The target was a large polyvalent protein-associated domain-containing protein from Bacillota, possibly a single domain of it: MMTFEKVLEVFNDYLNKDSVLEVVNTKRGYTVMIWDEKDEQWFGVEHCKAPELLRDALLDGYRDFLEQQLTHNRRSLTETEILDIQNRCEQLYDLCGE

The starting binder was an antibody Fv: VH: EVQLVQSGAEVKKPGASVKVSCKASGYGFNEAGFHWVRQAPGQGLEWIGGIYLRYGNTYYRRKFQGRVTMTADTSTSTVYMELSSLRSEDTAVYYCARDTYFTFRGPVRLHYWGQGTLVTVSS VL: DVQVTQSPSSLSASVGDRVTITCRSSQSSRRYRGRSGISWYLHKPGKAPQLLIYDGSIRYSGVPDRFSGSGSGTDFTLTISSLQPEDFATYYCLQAEPPLLTFGQGTKVEIK

Modelled complex:
Amino acid sequence: MMTFEKVLEVFNDYLNKDSVLEVVNTKRGYTVMIWDEKDEQWFGVEHCKAPELLRDALLDGYRDFLEQQLTHNRRSLTETEILDIQNRCEQLYDLCGE
Amino acid sequence: EVQLVQSGAEVKKPGASVKVSCKASGYGFNEAGFHWVRQAPGQGLEWIGGIYLRYGNTYYRRKFQGRVTMTADTSTSTVYMELSSLRSEDTAVYYCARDTYFTFRGPVRLHYWGQGTLVTVSS
Amino acid sequence: DVQVTQSPSSLSASVGDRVTITCRSSQSSRRYRGRSGISWYLHKPGKAPQLLIYDGSIRYSGVPDRFSGSGSGTDFTLTISSLQPEDFATYYCLQAEPPLLTFGQGTKVEIK
């Protein structure tokens, strides 16, 4: 059975590296939000009331983070890079369990 | 590489329904968002809606809400769009398209496109 | 709903011309790690649309470097620095404000 604690453990390394994505425990559930550095405001707020929702929100952020790290917003991903991102995301998905 | 192959042309009468298929090959079927876009004669591209497979969510342009249903069959790597209560103004080429990866927290782009399916609605 | 307006609706040009197409939206495009949710497509009769530029300014793989995208906020531009014979087509911008996507009305580029 998937727990919030398991999801956070699986994504811990990513969460430590991504300077703009935050996860906060609130009365509305674990809440995911993204900082827009230029406008200095939060966006993409999602209240994750189930561990599966938190997993999916973090995979969502992780894909985009990996693309940005590889391309630096300057080029397209290569097919090898696309497959690598897919494999990395599947690994984290599987580690979260059921 | 990703390829999208759509079902063949359809001729329908007003009031009928049409179901167009889009069979995907290549990587990342479950990771993708699939979108349906149409072009009526003499008109521009019009986004109809999308289905995000990993999350199971569907979203439709308001004007199609209540007439369109998008579904997927992961066992055959196929997505479907069904449009009901057809009118003559629904005559168009219907395209499926997909991104490389689905993300709500990153930009959405339509990297790969099917060949198009002509749907003709006439009495 | 977001409204997206392209300008001009059509233009006539010669091979070698510099062509500029603008895309203005009713809502500021959200940034994603410094990238905008704007993409540009080329469409020829009888063919599927082709992605040219995504995330505001990134050329898709295989797209010639005469195509460039720029802009921010509500205003974005596609530039073709030296028009080639294969570039006569209709061009569309797409603003992605997930979960919804909105195309501009298109810009037809015709031979003079």

Binder residues are marked HC (heavy chain) or LC (light chain) and numbered sequentially along each chain; unmarked residues belong to the target. The site centred on a largely acidic helix bearing Asp56, Asp60, Arg63, Asp64 and Glu67. It was flanked by strands carrying Val32, Ile34 and Val45, a loop containing Glu37 and Lys38, and another helix presenting Ile82 and Ile85. All structures and effects described here came from computational prediction, not measurement.

## Design 1: HC 31 and 105

With glutamine in place of HC Glu31 and phenylalanine in place of HC Arg105, predicted affinity was much lower than for the starting design, which remained the current lead. HC Glu31 had formed a salt bridge with Arg63, and HC Arg105 with Glu46 and Asp60. The glutamine made no steady contact, while the phenylalanine lay against Glu46, Ala57 and Asp60. Lost charge pairing plausibly contributed, but neither mutation could be blamed individually.

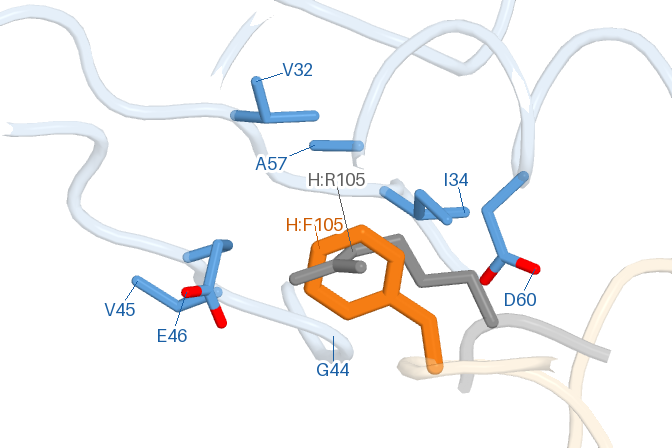
Phenylalanine (orange) in place of HC Arg105 (gray), with target residues including Ile34, Glu46 and Asp60 in blue. Here and below, any dashes link polar atoms that lie close in one sampled model; the text counts only contacts that most of the models share.

## Design 2: HC 28 and 54

Proline in place of HC Gly28 and lysine in place of HC Arg54 likely made a looser binder than the current lead. HC 28 only grazed Gln86 in either form. The lysine stayed against Tyr93 but lacked the arginine's salt bridge to Glu90, and HC Glu31 lost its bridge to Arg63. These losses may have outweighed removing a positive charge from beside Arg63.

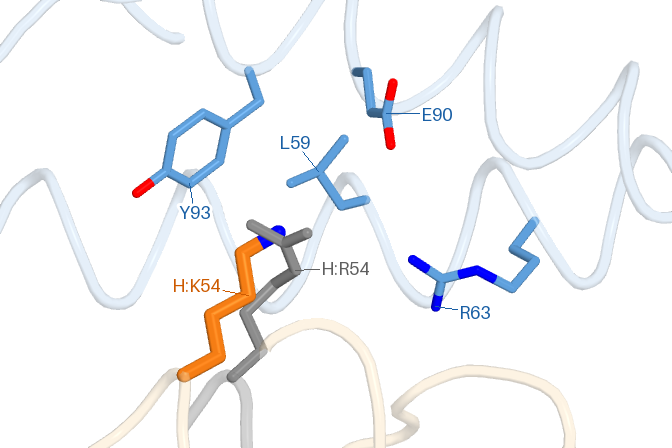
Lysine in place of HC Arg54, with Arg63, Glu90 and Tyr93.

## Design 3: HC 102, 103 and 105

For tyrosine in place of HC Phe102, serine in place of HC Thr103 and tyrosine in place of HC Arg105, the prediction was improved binding, and this design became the current lead. HC Tyr105 exchanged the arginine's salt bridges for broad packing across Val32, Ile34, Val45, Ala57, Asp60 and Gly61, with a hydrogen bond to the Ala57 backbone. This mostly nonpolar surface plausibly suited a ring. HC Ser103 hydrogen-bonded to Asp64 instead of Asp60, and the HC Tyr102 backbone bonded to Arg63, so credit could not be assigned to one mutation.

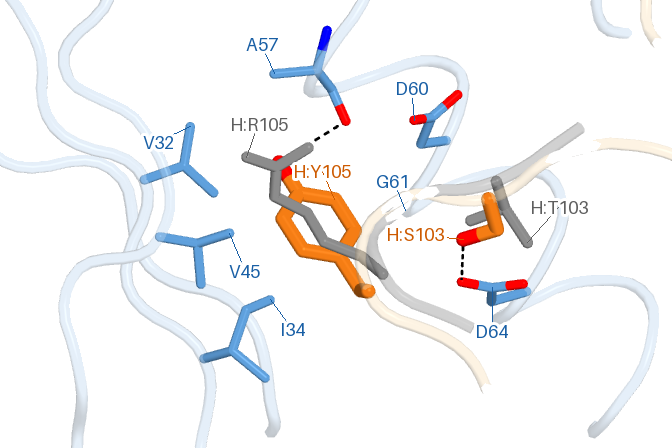
Tyrosine in place of HC Arg105 and serine in place of HC Thr103, with Val32, Ile34, Ala57 and Asp64.

## Design 4: LC 32 and 35

With glutamine in place of LC Tyr32 and lysine in place of LC Arg35, computed affinity fell far below the current lead's. The glutamine still rested on Ile34 and Asp64 but lost the tyrosine's hydrogen bond to Asp64. The lysine kept neither salt bridge to Asp64 and Glu67, suggesting that charge alone could not replace arginine's reach and forked tip.

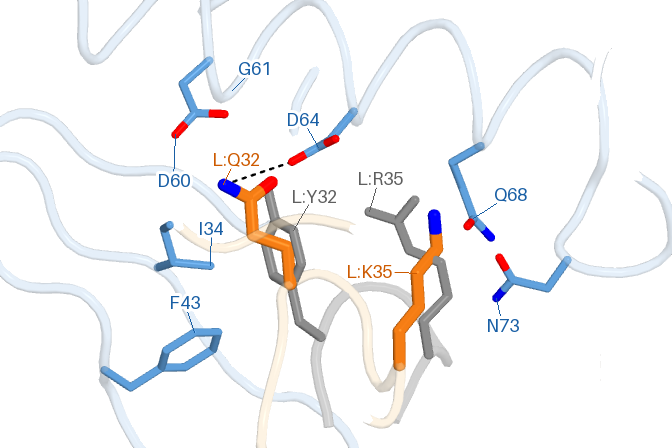
Glutamine in place of LC Tyr32 and lysine in place of LC Arg35, with Ile34, Asp64 and Asn73.

## Design 5: HC 30, 103 and 105

Threonine in place of both HC Asn30 and HC Ser103, with arginine in place of HC Tyr105, likely loosened binding greatly. HC 30 had no steady contact before or after, and HC 103 lost its bond to Asp64. The arginine recovered its salt bridges but gave up most of the ring's packing, which appeared to be worth more here.

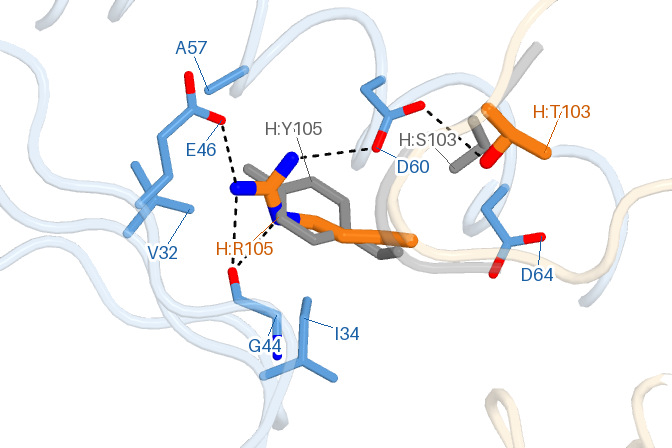
Arginine in place of HC Tyr105 and threonine in place of HC Ser103, with Glu46, Asp60 and Asp64.

## Design 6: HC 102 and LC 33

For lysine in place of HC Tyr102 and methionine in place of LC Arg33, the prediction was much weakened binding. LC Arg33 had paired with Asp18 and lain along Val20, Asp64, Phe65 and Gln68. The uncharged methionine packed only against Gln68, and the binder shifted on the target. A new salt bridge from HC Lys102 to Asp60 evidently did not compensate.

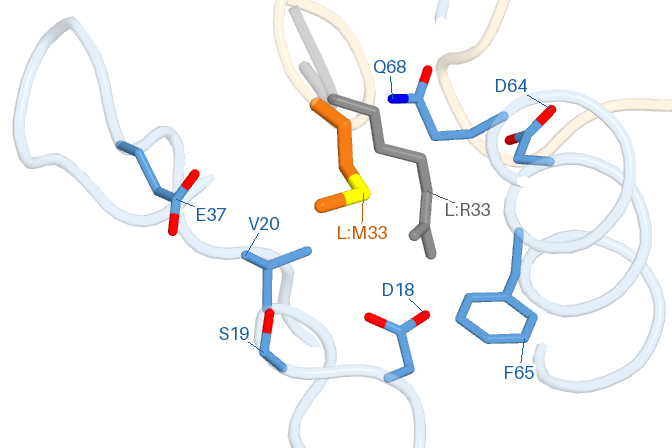
Methionine in place of LC Arg33, with Asp18, Val20, Phe65 and Gln68.

## Design 7: HC 109, LC 34 and 59

With serine in place of HC Arg109, asparagine in place of LC Gly34 and histidine in place of LC Arg59, modelled affinity was far lower. The short, neutral serine lost the salt bridge to Glu67, and LC 59 lost its backbone bond to Ser76, although LC 34 still bonded to Glu37. HC Tyr105 also left Val32 and Ile34, so the cost may have been partly indirect.

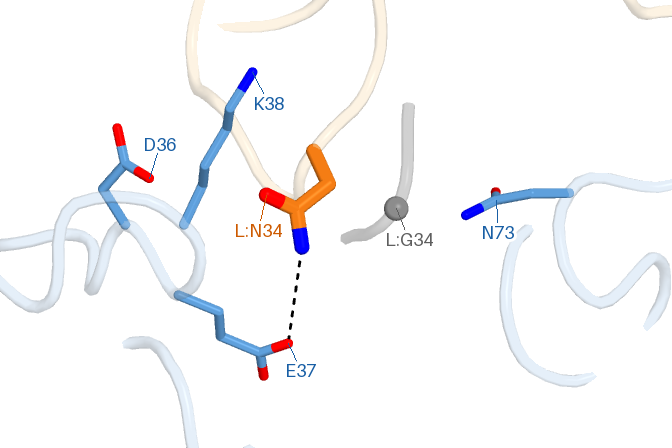
Asparagine in place of LC Gly34, with Glu37, Lys38 and Asn73.

## Design 8: HC 104 and 105

Glutamine in place of HC Phe104 and phenylalanine in place of HC Tyr105 likely made a tighter binder, which replaced design 3 as the current lead. HC 104 moved from Val45 to Ala57 and Asp60, its amide adding a hydrogen bond to Asp60 alongside the existing backbone bond. HC Phe105 lost the tyrosine's bond to Ala57 but stayed against Val32, Ile34, Ala57 and Asp60, suggesting that the ring mattered more than the hydroxyl.

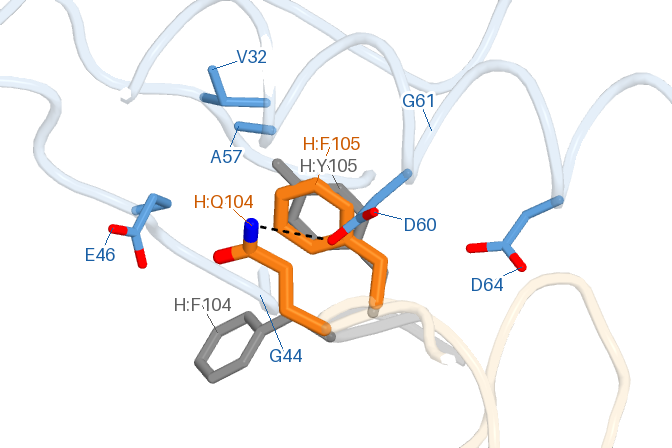
Phenylalanine in place of HC Tyr105 and glutamine in place of HC Phe104, with Val32, Ala57 and Asp60.

## Design 9: HC 101, LC 31 and 98

For phenylalanine in place of HC Tyr101, valine in place of LC Arg31 and isoleucine in place of LC Pro98, the prediction was improved binding, making this the current lead. HC Phe101 remained against Arg63 and traded a hydrogen bond to Glu67 for nonpolar contact with Ile82 and Ile85. LC Val31 removed a probably repulsive charge beside Lys38, and its backbone bonded to Asp36 and Glu37. LC 98 made no steady contact in either form, so contacts could not explain any contribution from it.

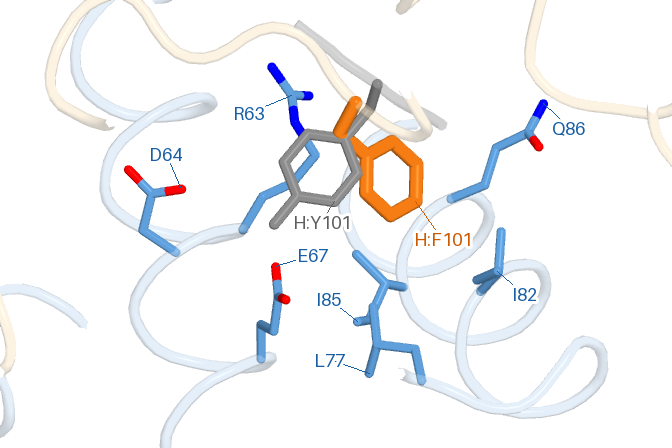
Phenylalanine in place of HC Tyr101, with Arg63, Glu67, Ile82 and Ile85.

## Design 10: LC 30, 32 and 34

With lysine in place of LC Arg30, phenylalanine in place of LC Tyr32 and histidine in place of LC Gly34, predicted affinity dropped sharply. The lysine gained a salt bridge to Asp36 but left Phe43. Lacking a hydroxyl, LC Phe32 could not bond to Asp64. Backbone bonds from LC 34 to Glu37 and LC Val31 to Asp36 also disappeared, perhaps because the binder's loop had been distorted.

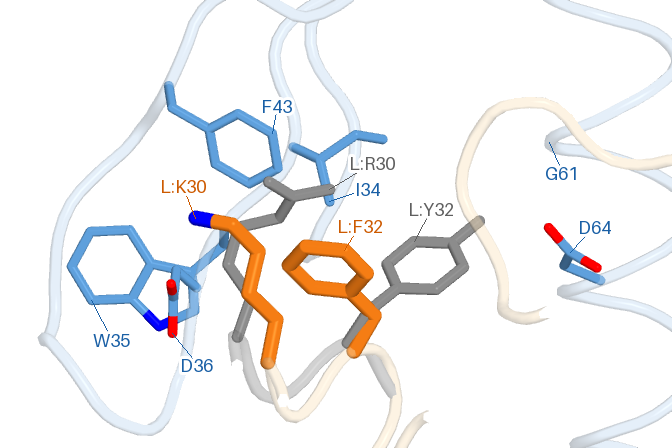
Phenylalanine in place of LC Tyr32 and lysine in place of LC Arg30, with Asp36, Phe43 and Asp64.

## Design 11: HC 55, LC 31 and 33

Histidine in place of HC Tyr55, glutamine in place of LC Val31 and lysine in place of LC Arg33 likely made a much looser binder. The histidine kept a hydrogen bond to Asp60 but lost that to Asp56, and LC 31 lost its backbone bonds to Asp36 and Glu37. LC Lys33 still paired with Asp18 yet no longer lay against Asp64 or Phe65, preserving arginine's charge but only part of its fit.

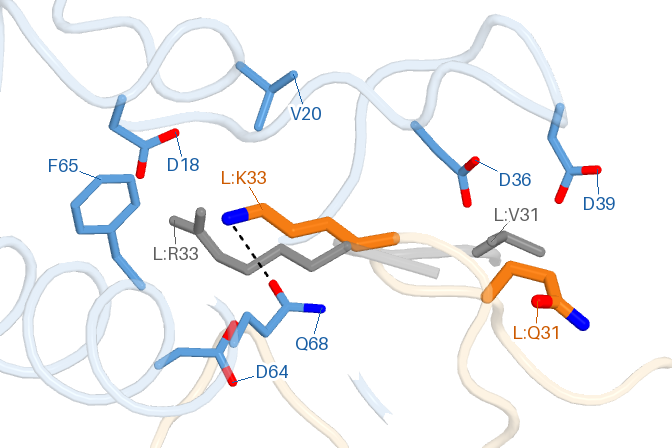
Lysine in place of LC Arg33 and glutamine in place of LC Val31, with Asp18, Asp36 and Gln68.

## Design 12: HC 55 and 105, LC 34

For valine in place of both HC Tyr55 and HC Phe105, with threonine in place of LC Gly34, the prediction was greatly weakened binding. HC Val55 lost the hydrogen bonds to Asp56 and Asp60, and HC Val105 reached only Ile34 and Val45. Valine was probably too small to replace the rings, and a new bond from LC Thr34 to Asn73 did not offset the losses.

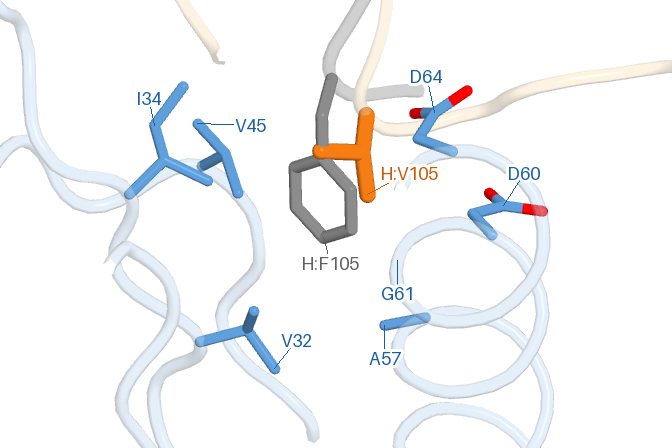
Valine in place of HC Phe105, with Val32, Ile34, Val45 and Ala57.

## Design 13: HC 106 and LC 29

With aspartate in place of HC Gly106 and asparagine in place of LC Ser29, computed affinity was about the same, and the current lead was kept. LC 29 remained at the fringe of Lys38. HC Asp106 gained packing against Asp64 but placed negative charge near it and Glu67, while LC Arg35 lost its bridge to Glu67. The contacts did not explain why this was tolerated.

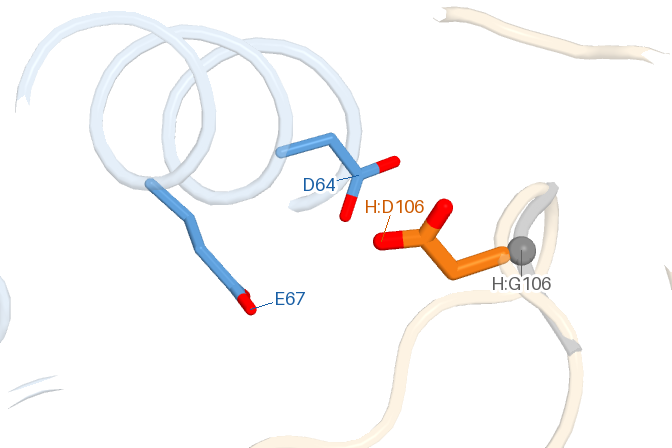
Aspartate in place of HC Gly106, with Asp64 and Glu67.

## Design 14: HC 109, LC 33 and 35

Aspartate in place of HC Arg109, lysine in place of LC Arg33 and glycine in place of LC Arg35 likely made a far looser binder. Both salt bridges to Glu67 and the one to Asp18 vanished, and the antibody docked differently. Together, these arginines may have fixed its orientation on the acidic surface.

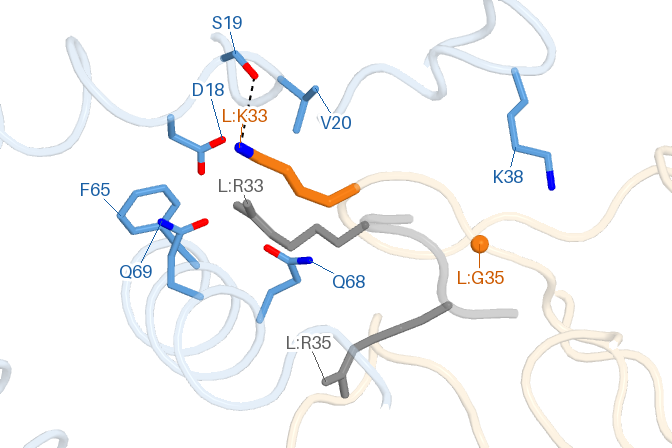
Lysine in place of LC Arg33 and glycine in place of LC Arg35, with Asp18, Val20, Lys38 and Gln68.

## Design 15: LC 31, 58 and 61

For tyrosine in place of LC Val31, valine in place of LC Ile58 and lysine in place of LC Ser61, the prediction was weakened binding. LC Tyr31 touched Lys38 but lost the backbone bonds to Asp36 and Glu37, which arginine and glutamine had also lacked, suggesting that this position suited a compact residue. LC 58 moved from Asn73 to Arg75, and LC Lys61 gained a backbone bond to Ser76.

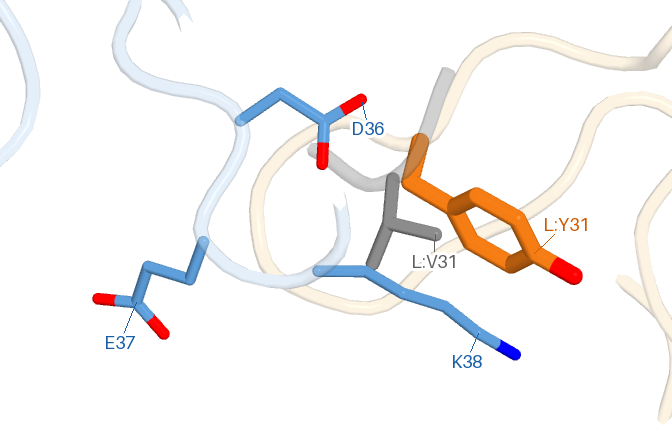
Tyrosine in place of LC Val31, with Asp36, Glu37 and Lys38.

## Design 16: HC 55, 101 and 102

With asparagine in place of HC Tyr55, tyrosine in place of HC Phe101 and arginine in place of HC Tyr102, expected affinity was much lower. HC Asn55 bonded to Glu46 instead of Asp56 and Asp60, and HC 102 went from marginal contact to no steady partner. HC Tyr101 left Ile82 and Ile85, and HC Tyr27 also came away from that helix, plausibly weakening this whole flank.

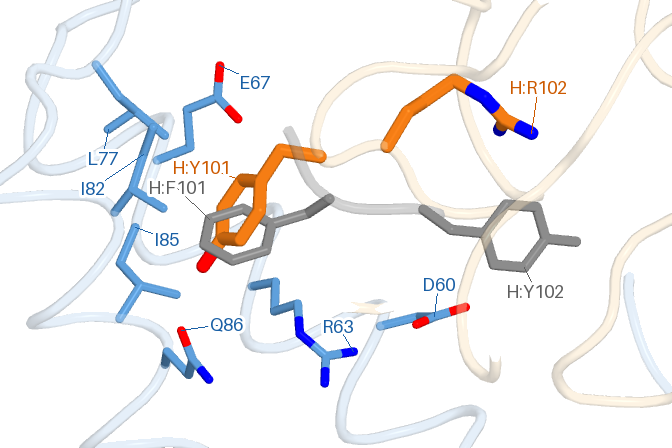
Tyrosine in place of HC Phe101 and arginine in place of HC Tyr102, with Arg63, Ile82 and Ile85.

## Preferences of the target

Design 9, carrying forward mutations from designs 3 and 8, was the best overall and was predicted to bind far better than the starting design: VH: EVQLVQSGAEVKKPGASVKVSCKASGYGFNEAGFHWVRQAPGQGLEWIGGIYLRYGNTYYRRKFQGRVTMTADTSTSTVYMELSSLRSEDTAVYYCARDTFYSQFGPVRLHYWGQGTLVTVSS VL: DVQVTQSPSSLSASVGDRVTITCRSSQSSRVYRGRSGISWYLHKPGKAPQLLIYDGSIRYSGVPDRFSGSGSGTDFTLTISSLQPEDFATYYCLQAEIPLLTFGQGTKVEIK

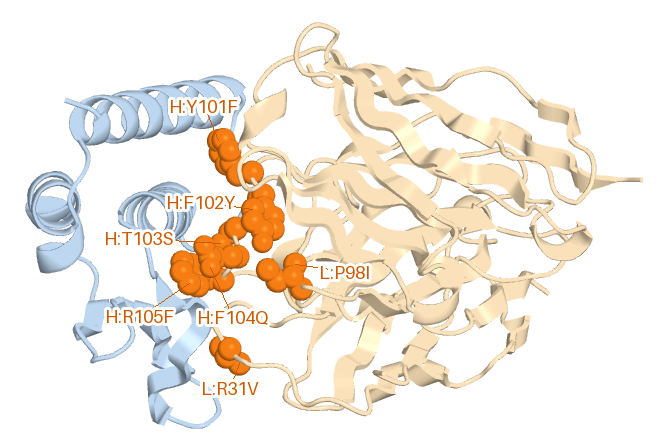
The final complex, with the target pale blue, the binder pale orange and side chains differing from the start as orange spheres.

Because mutations always came in groups, individual preferences remained inferences. The predictions favored an aromatic ring at HC 105, against Val32, Ile34 and Ala57, although phenylalanine there fared poorly in design 1, alongside the loss of HC Glu31. They also favored phenylalanine at HC 101, against Ile82 and Ile85, and a compact, uncharged valine at LC 31 beside Lys38.

Along the acidic helix, they favored neutral hydrogen-bond donors: HC Tyr55, HC Ser103, HC Gln104 and LC Tyr32. Arginines at LC 33, LC 35 and HC 109 supplied the charge pairing with Asp18 and Glu67. The predictions argued against replacing these arginines, even with lysine at the LC positions, shrinking the side chains at HC 55 or HC 105, enlarging LC Gly34, or removing the hydroxyl of LC Tyr32.